Mutating a nanobody against an Enterobacterales lysozyme inhibitor

The target was a lysozyme inhibitor from Enterobacterales, and the sequence used may be just one domain of the protein.

Target sequence: MNHVALITVLSLVMAVSPHARAENKVMDITLICENSITADIHYADEQGFIDINSPDGERKIRLHKADIVDKYSIITFYDGSALAKVMFMNGSKLNHFELQIGPHGELNTCKGVR

The binder was a 117-residue nanobody (VHH), numbered here sequentially along the chain rather than by an antibody scheme.

Starting sequence: EVQLVESGGGLVQPGGSLRLSCAASGGTISTAVMGWFRQAPGKEREFVAAIRVSRDDTAYADSVKGRFTISADNSKNTAYLQMNSLKPEDTAVYYCAKLNSRGGLDWGQGTLVTVSS

The site lay mostly on strands of the target, taking in D28, I29, T30, I32, T38, N53, H96, K111, G112 and V113, along with the loop residues K93, N95 and R114. Nothing was measured in a lab: both the structures and the effect of each mutation were computed. Each mutant was built on, and compared with, the best design so far, which I call the working design. At the outset that was the starting nanobody, which could not be placed on the target with confidence.

R102N, in CDR3, was expected to hurt. It traded a long, positive side chain for a short, neutral amide. Neither version had a dependable position on the target, so no particular contact could be blamed, and R102 stayed.

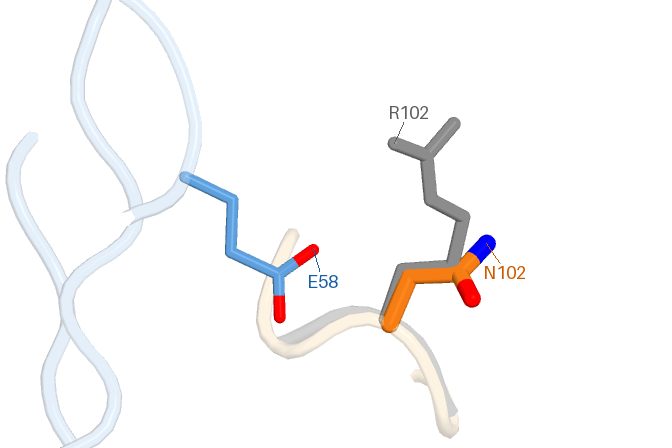
R102N near target E58, with the old side chain in gray, the new one in orange and target residues in blue. Here and below, any dashes link polar atoms that lie close in one sampled model; some don't hold up in repeat predictions, and the text doesn't count them.

In CDR2, D57W was also expected to hurt. A small acid became the largest aromatic side chain, but the binding mode was uncertain both before and after, which left the result unexplained.

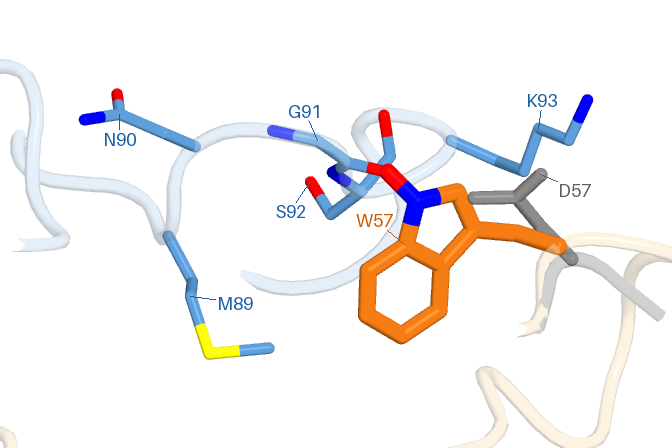
D57W with target M89, N90, G91, S92 and K93, the old binder laid onto the new pose.

Two residues earlier in that loop came R55Y, and the expectation was that it would hurt. Tyrosine offered a ring and a hydroxyl in place of a positive charge. The nanobody still had no clear placement, so I could not tell what either residue faced.

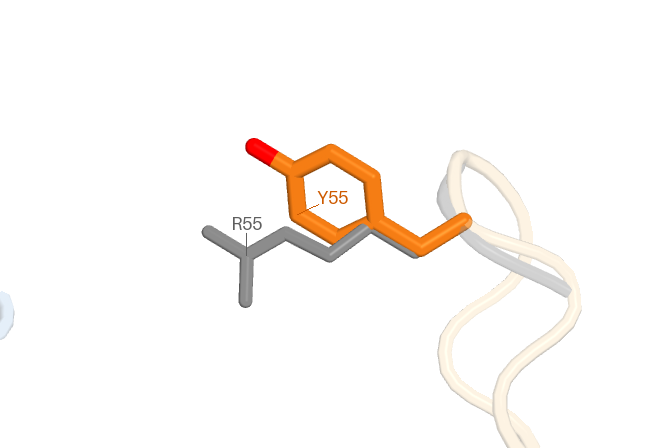
R55Y with the old binder laid onto the new pose and no target residue close enough to draw.

R52K, again in CDR2, was expected to hurt as well. Lysine kept the charge but lacked arginine's flat guanidinium group, which can donate several hydrogen bonds at once. With no reliable complex, it was impossible to say whether that difference was responsible.

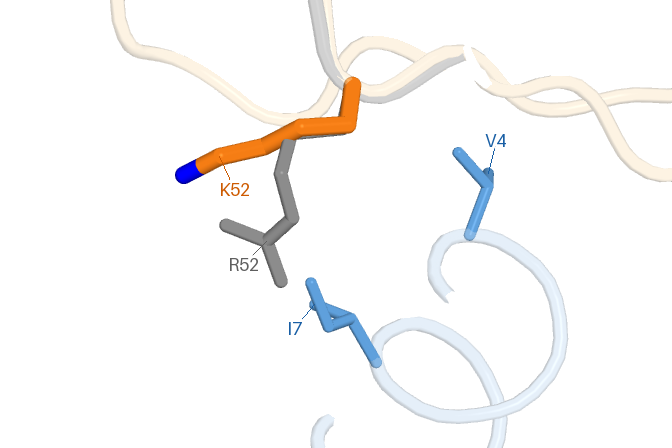
R52K with target V4 and I7, the old binder laid onto the new pose.

Reversing that charge with R52E was likewise expected to hurt. The placement remained unresolved, and all that could be said was that arginine did better than either a basic or an acidic substitute.

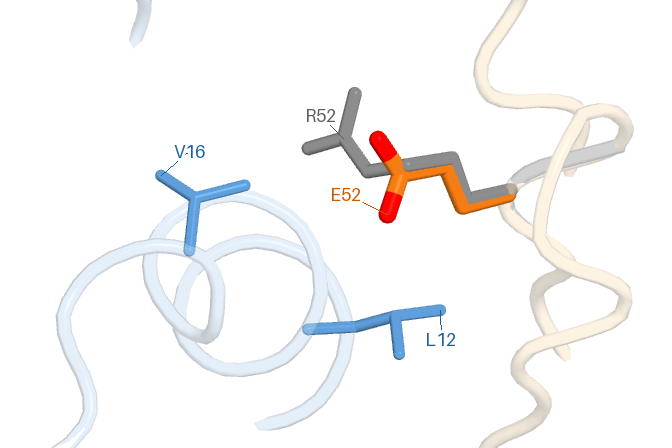
R52E with target L12 and V16, the old binder laid onto the new pose.

For A59G, at the far end of CDR2, the call was that it would hurt. Removing a methyl group generally makes a backbone more flexible, but there were no trustworthy contacts to tie that to the outcome.

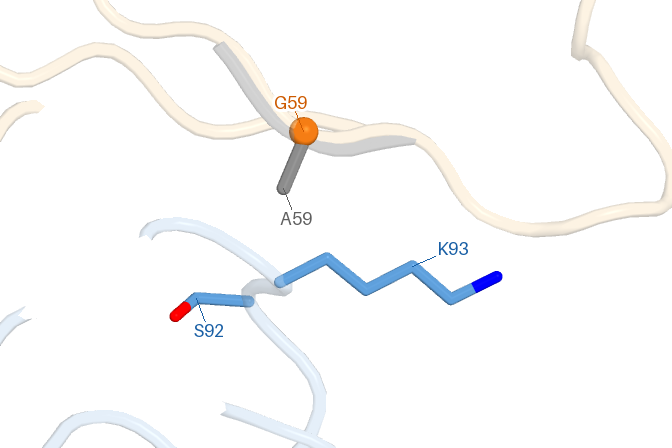
A59G with target S92 and K93, the old binder laid onto the new pose.

D57L was expected to hurt. Leucine is roughly aspartate's shape but hydrophobic, and like tryptophan it left the binding mode undefined. The starting sequence remained the working design.

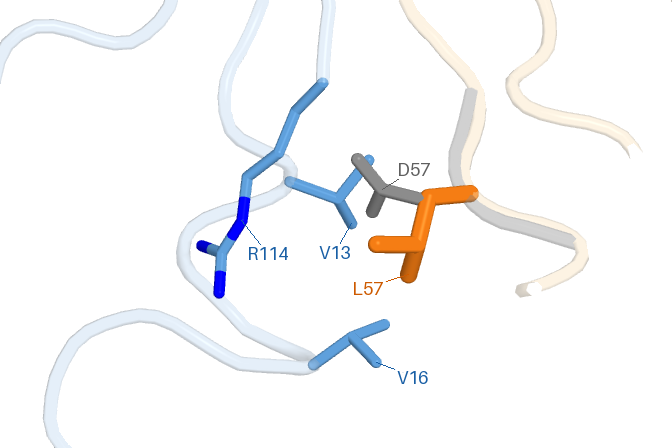
D57L with target V13, V16 and R114, the old binder laid onto the new pose.

L105F, in CDR3, was expected to help. With leucine the nanobody had no settled position, whereas the mutant took up a defined one, with F105 resting against target I32. An aromatic ring offers a broad, rigid face to a branched hydrophobic side chain, and that fit plausibly anchored the complex. This mutant became the working design.

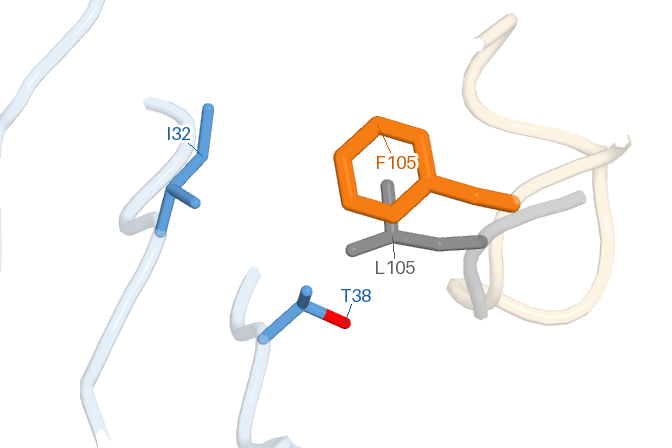
L105F with target I32 and T38.

At the start of CDR2, A50P was expected to hurt. The alanine had made light contact with target I32 and V113, and with proline the complex could no longer be placed reliably. Proline lacks a backbone NH and restricts the chain's geometry, so it may have distorted the base of the loop beside that hydrophobic patch.

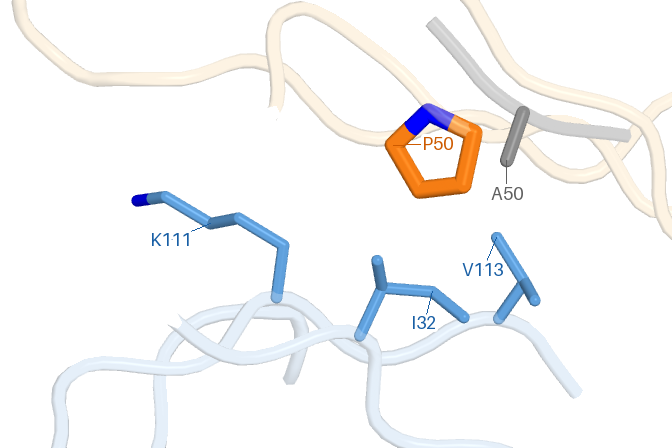
A50P with target I32, K111 and V113.

R55Y was tried again, now alongside F105, and was expected to hurt badly. In the working design, R55 formed a salt bridge with target D28, hydrogen-bonded to that residue's backbone and lay against target R114. Tyrosine could not supply the charge pairing, and the defined binding mode disappeared. This time there were contacts to suggest a reason for preferring arginine.

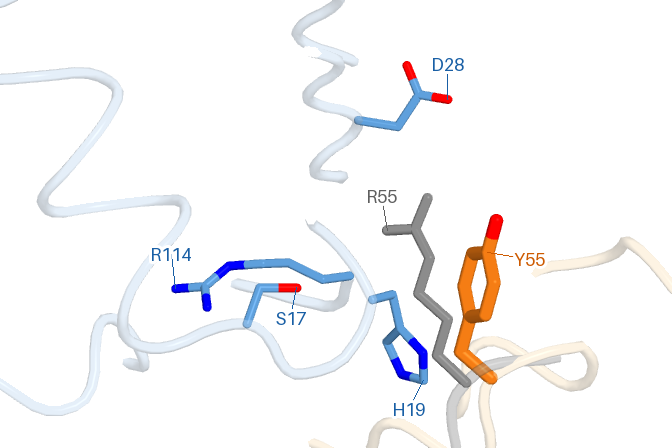
R55Y with target S17, H19, D28 and R114.

A50G was expected to hurt a great deal. It removed the methyl group that had grazed target I32 and V113, and the placement became uncertain. Such slight contacts hardly explained so large an effect. Since both glycine and proline did worse, I inferred that alanine may also have held the local backbone in a useful shape.

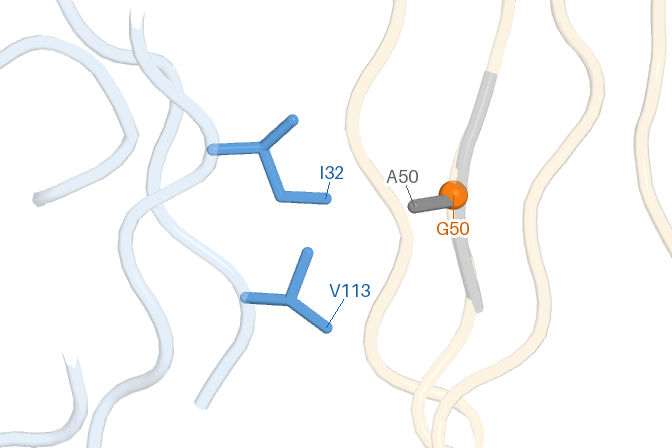
A50G with target I32 and V113, the mutant laid onto the earlier design's pose.

With R55W, the expectation was again that it would hurt badly. Tryptophan has plenty of flat surface that might have lain against target R114, but no charge to offer target D28. The complex lost its definition, suggesting that bulk could not stand in for the salt bridge.

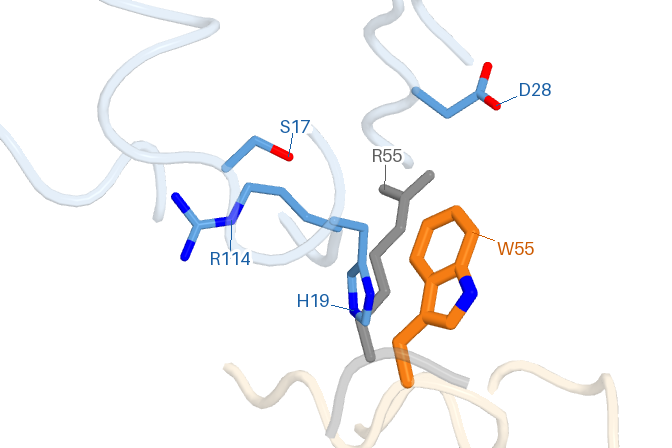
R55W with target S17, H19, D28 and R114.

R55D was expected to hurt severely too. It put a short, negative side chain where arginine had paired with the negative target D28. No dependable complex remained, which fitted the loss of an attraction and possibly the addition of a repulsion.

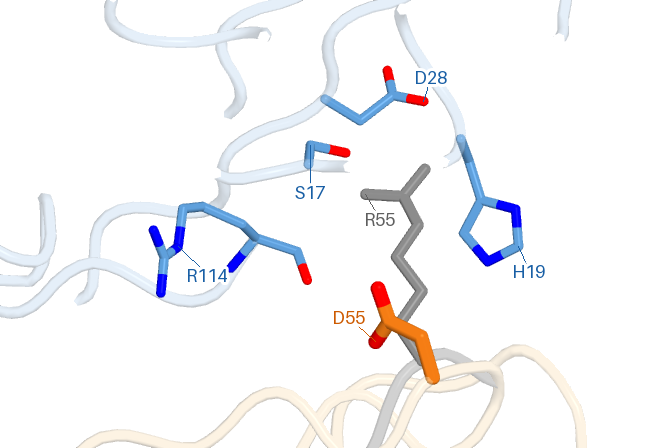
R55D with target S17, H19, D28 and R114, the mutant laid onto the earlier design's pose.

Removing the side chain altogether, R55G was expected to hurt heavily. The arginine's contacts with target D28 and R114 went, and so did the stable placement. Aromatic, acidic and minimal replacements had all fared much worse, so the simplest inference was that they all missed arginine's long reach and positive charge. The working design still carried only L105F.

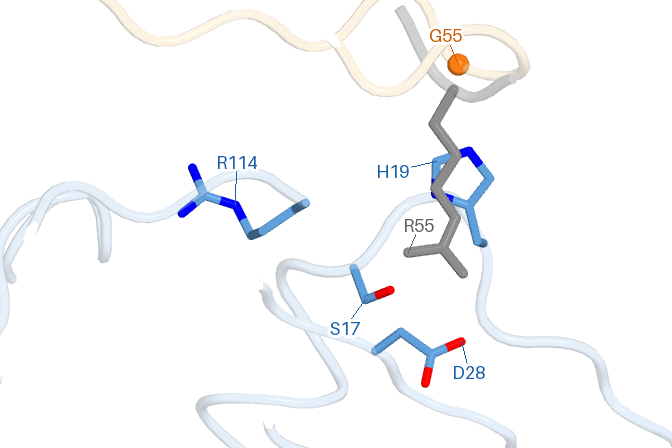
R55G with target S17, H19, D28 and R114.

D57S, back in CDR2, was expected to help. Aspartate had hydrogen-bonded to the backbone of target R114 and sat against that residue, and serine did the same, so the contacts did not explain the gain. A small, neutral hydroxyl may simply have been easier to accommodate there. The hydrophobic tryptophan and leucine had done worse, though they were tested before F105 was present. The working design became D57S+L105F.

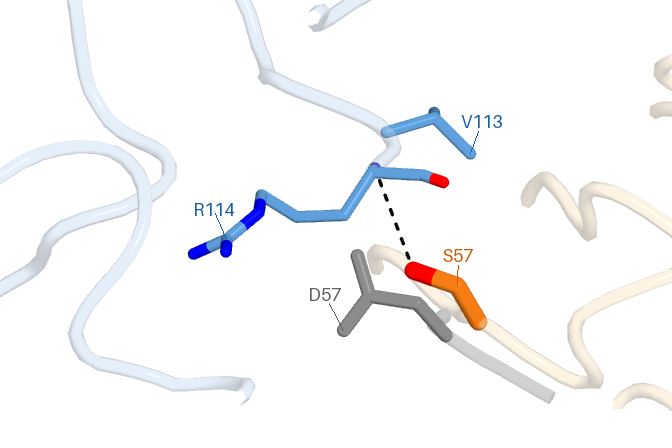
D57S with target V113 and R114.

In CDR3, R102Y was expected to hurt. Arginine had only brushed target N53, while the tyrosine mutant made a hydrogen bond to it through the binder's backbone. On contacts alone that looked like a gain, so they did not account for the outcome. Asparagine had also done worse here, and both replacements removed a positive charge, but I could point to no salt bridge that was lost. R102 was kept.

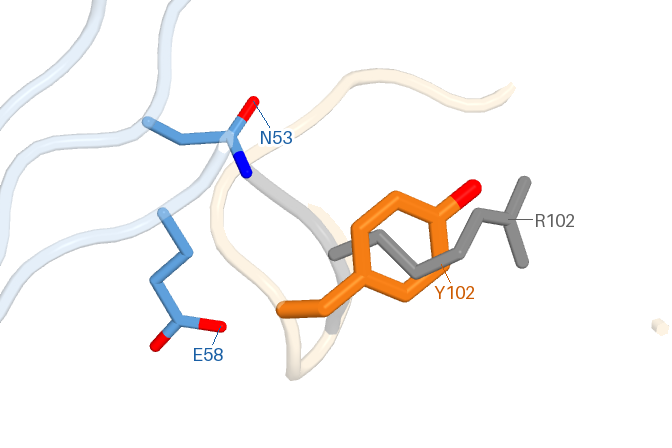
R102Y with target N53 and E58.

Further along CDR3, G104R was expected to help. Glycine had no consistent contact with the target, and the arginine only just reached target N53. Elsewhere, the binder's framework residue D62 gained a hydrogen bond to target H96. The benefit may therefore have been indirect, with a less flexible CDR3 adjusting how the whole nanobody sat. The working design became D57S+G104R+L105F.

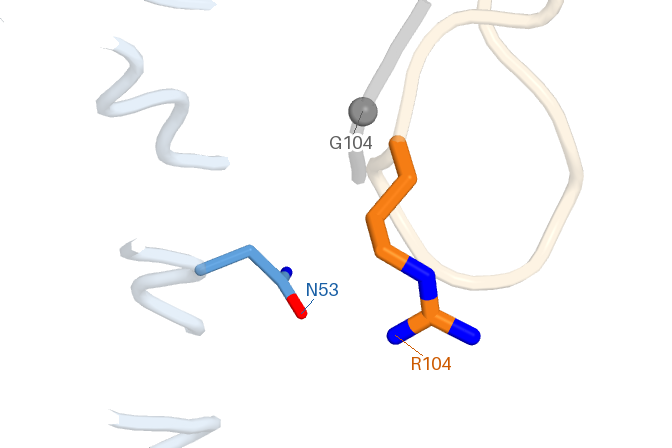
G104R with target N53.

G103R, next door, was expected to make no real difference. The backbone hydrogen bond from this position to target T38 survived, and the arginine added salt bridges with target D40 and D51, lying against both of them and A39. Binder S57 also regained contact with target R114. Exposed salt bridges often repay little more than the cost of shedding water and pinning down a long side chain, which may be why the extra contacts brought no benefit. G103 stayed.

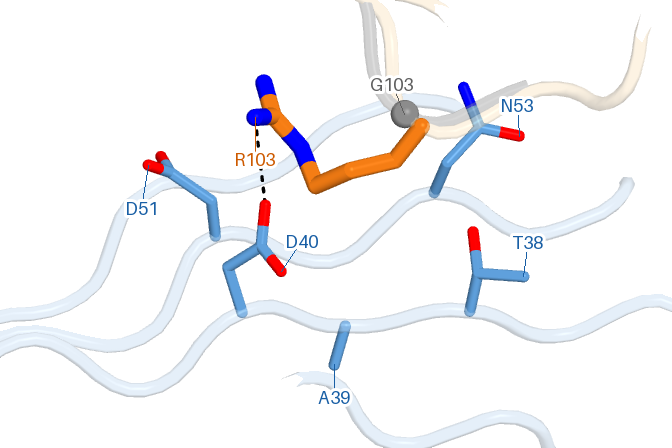
G103R with target T38, A39, D40, D51 and N53.

The best design overall was D57S+G104R+L105F. Its predicted interface was far better than the starting nanobody's, though only moderately confident, and whether it really binds is unknown.

Final sequence: EVQLVESGGGLVQPGGSLRLSCAASGGTISTAVMGWFRQAPGKEREFVAAIRVSRDSTAYADSVKGRFTISADNSKNTAYLQMNSLKPEDTAVYYCAKLNSRGRFDWGQGTLVTVSS

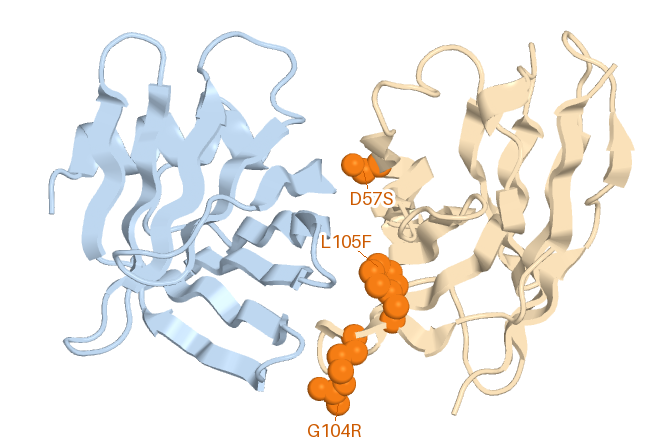
The whole final complex, with the target in pale blue, the binder in pale orange and the side chains that differ from the start as orange spheres.

For this target, the predictions favored hydrophobic cover over I32. In the final model, binder F105 and the framework residues F37 and F47 all sat against it, with F105 and L99 also contacting target T38. They equally favored arginines at binder positions 52 and 55. R55 paired with target D28 and hydrogen-bonded to the backbone of target R114, while R52 hydrogen-bonded to target T30 and the backbone of V113 and R114.

Around that core, binder D62 made a salt bridge with target K111 and a hydrogen bond to H96. The backbones of binder Y60, R102 and G103 bonded to target K111, N53 and T38, respectively. These framework contacts were never tested by mutation, nor was the possibly unfavorable closeness of binder K65 to target K93.

The predictions also favored alanine at binder positions 50 and 59, a small polar serine at 57, and arginine at 102 and 104, although S57 and R104 were not among the main final contacts. They argued most strongly against replacing R55 or putting glycine at 50, and also against proline at 50, hydrophobic residues at 57, and swapping R52 even for lysine. Extra contacts alone were no guide, as positions 102 and 103 showed.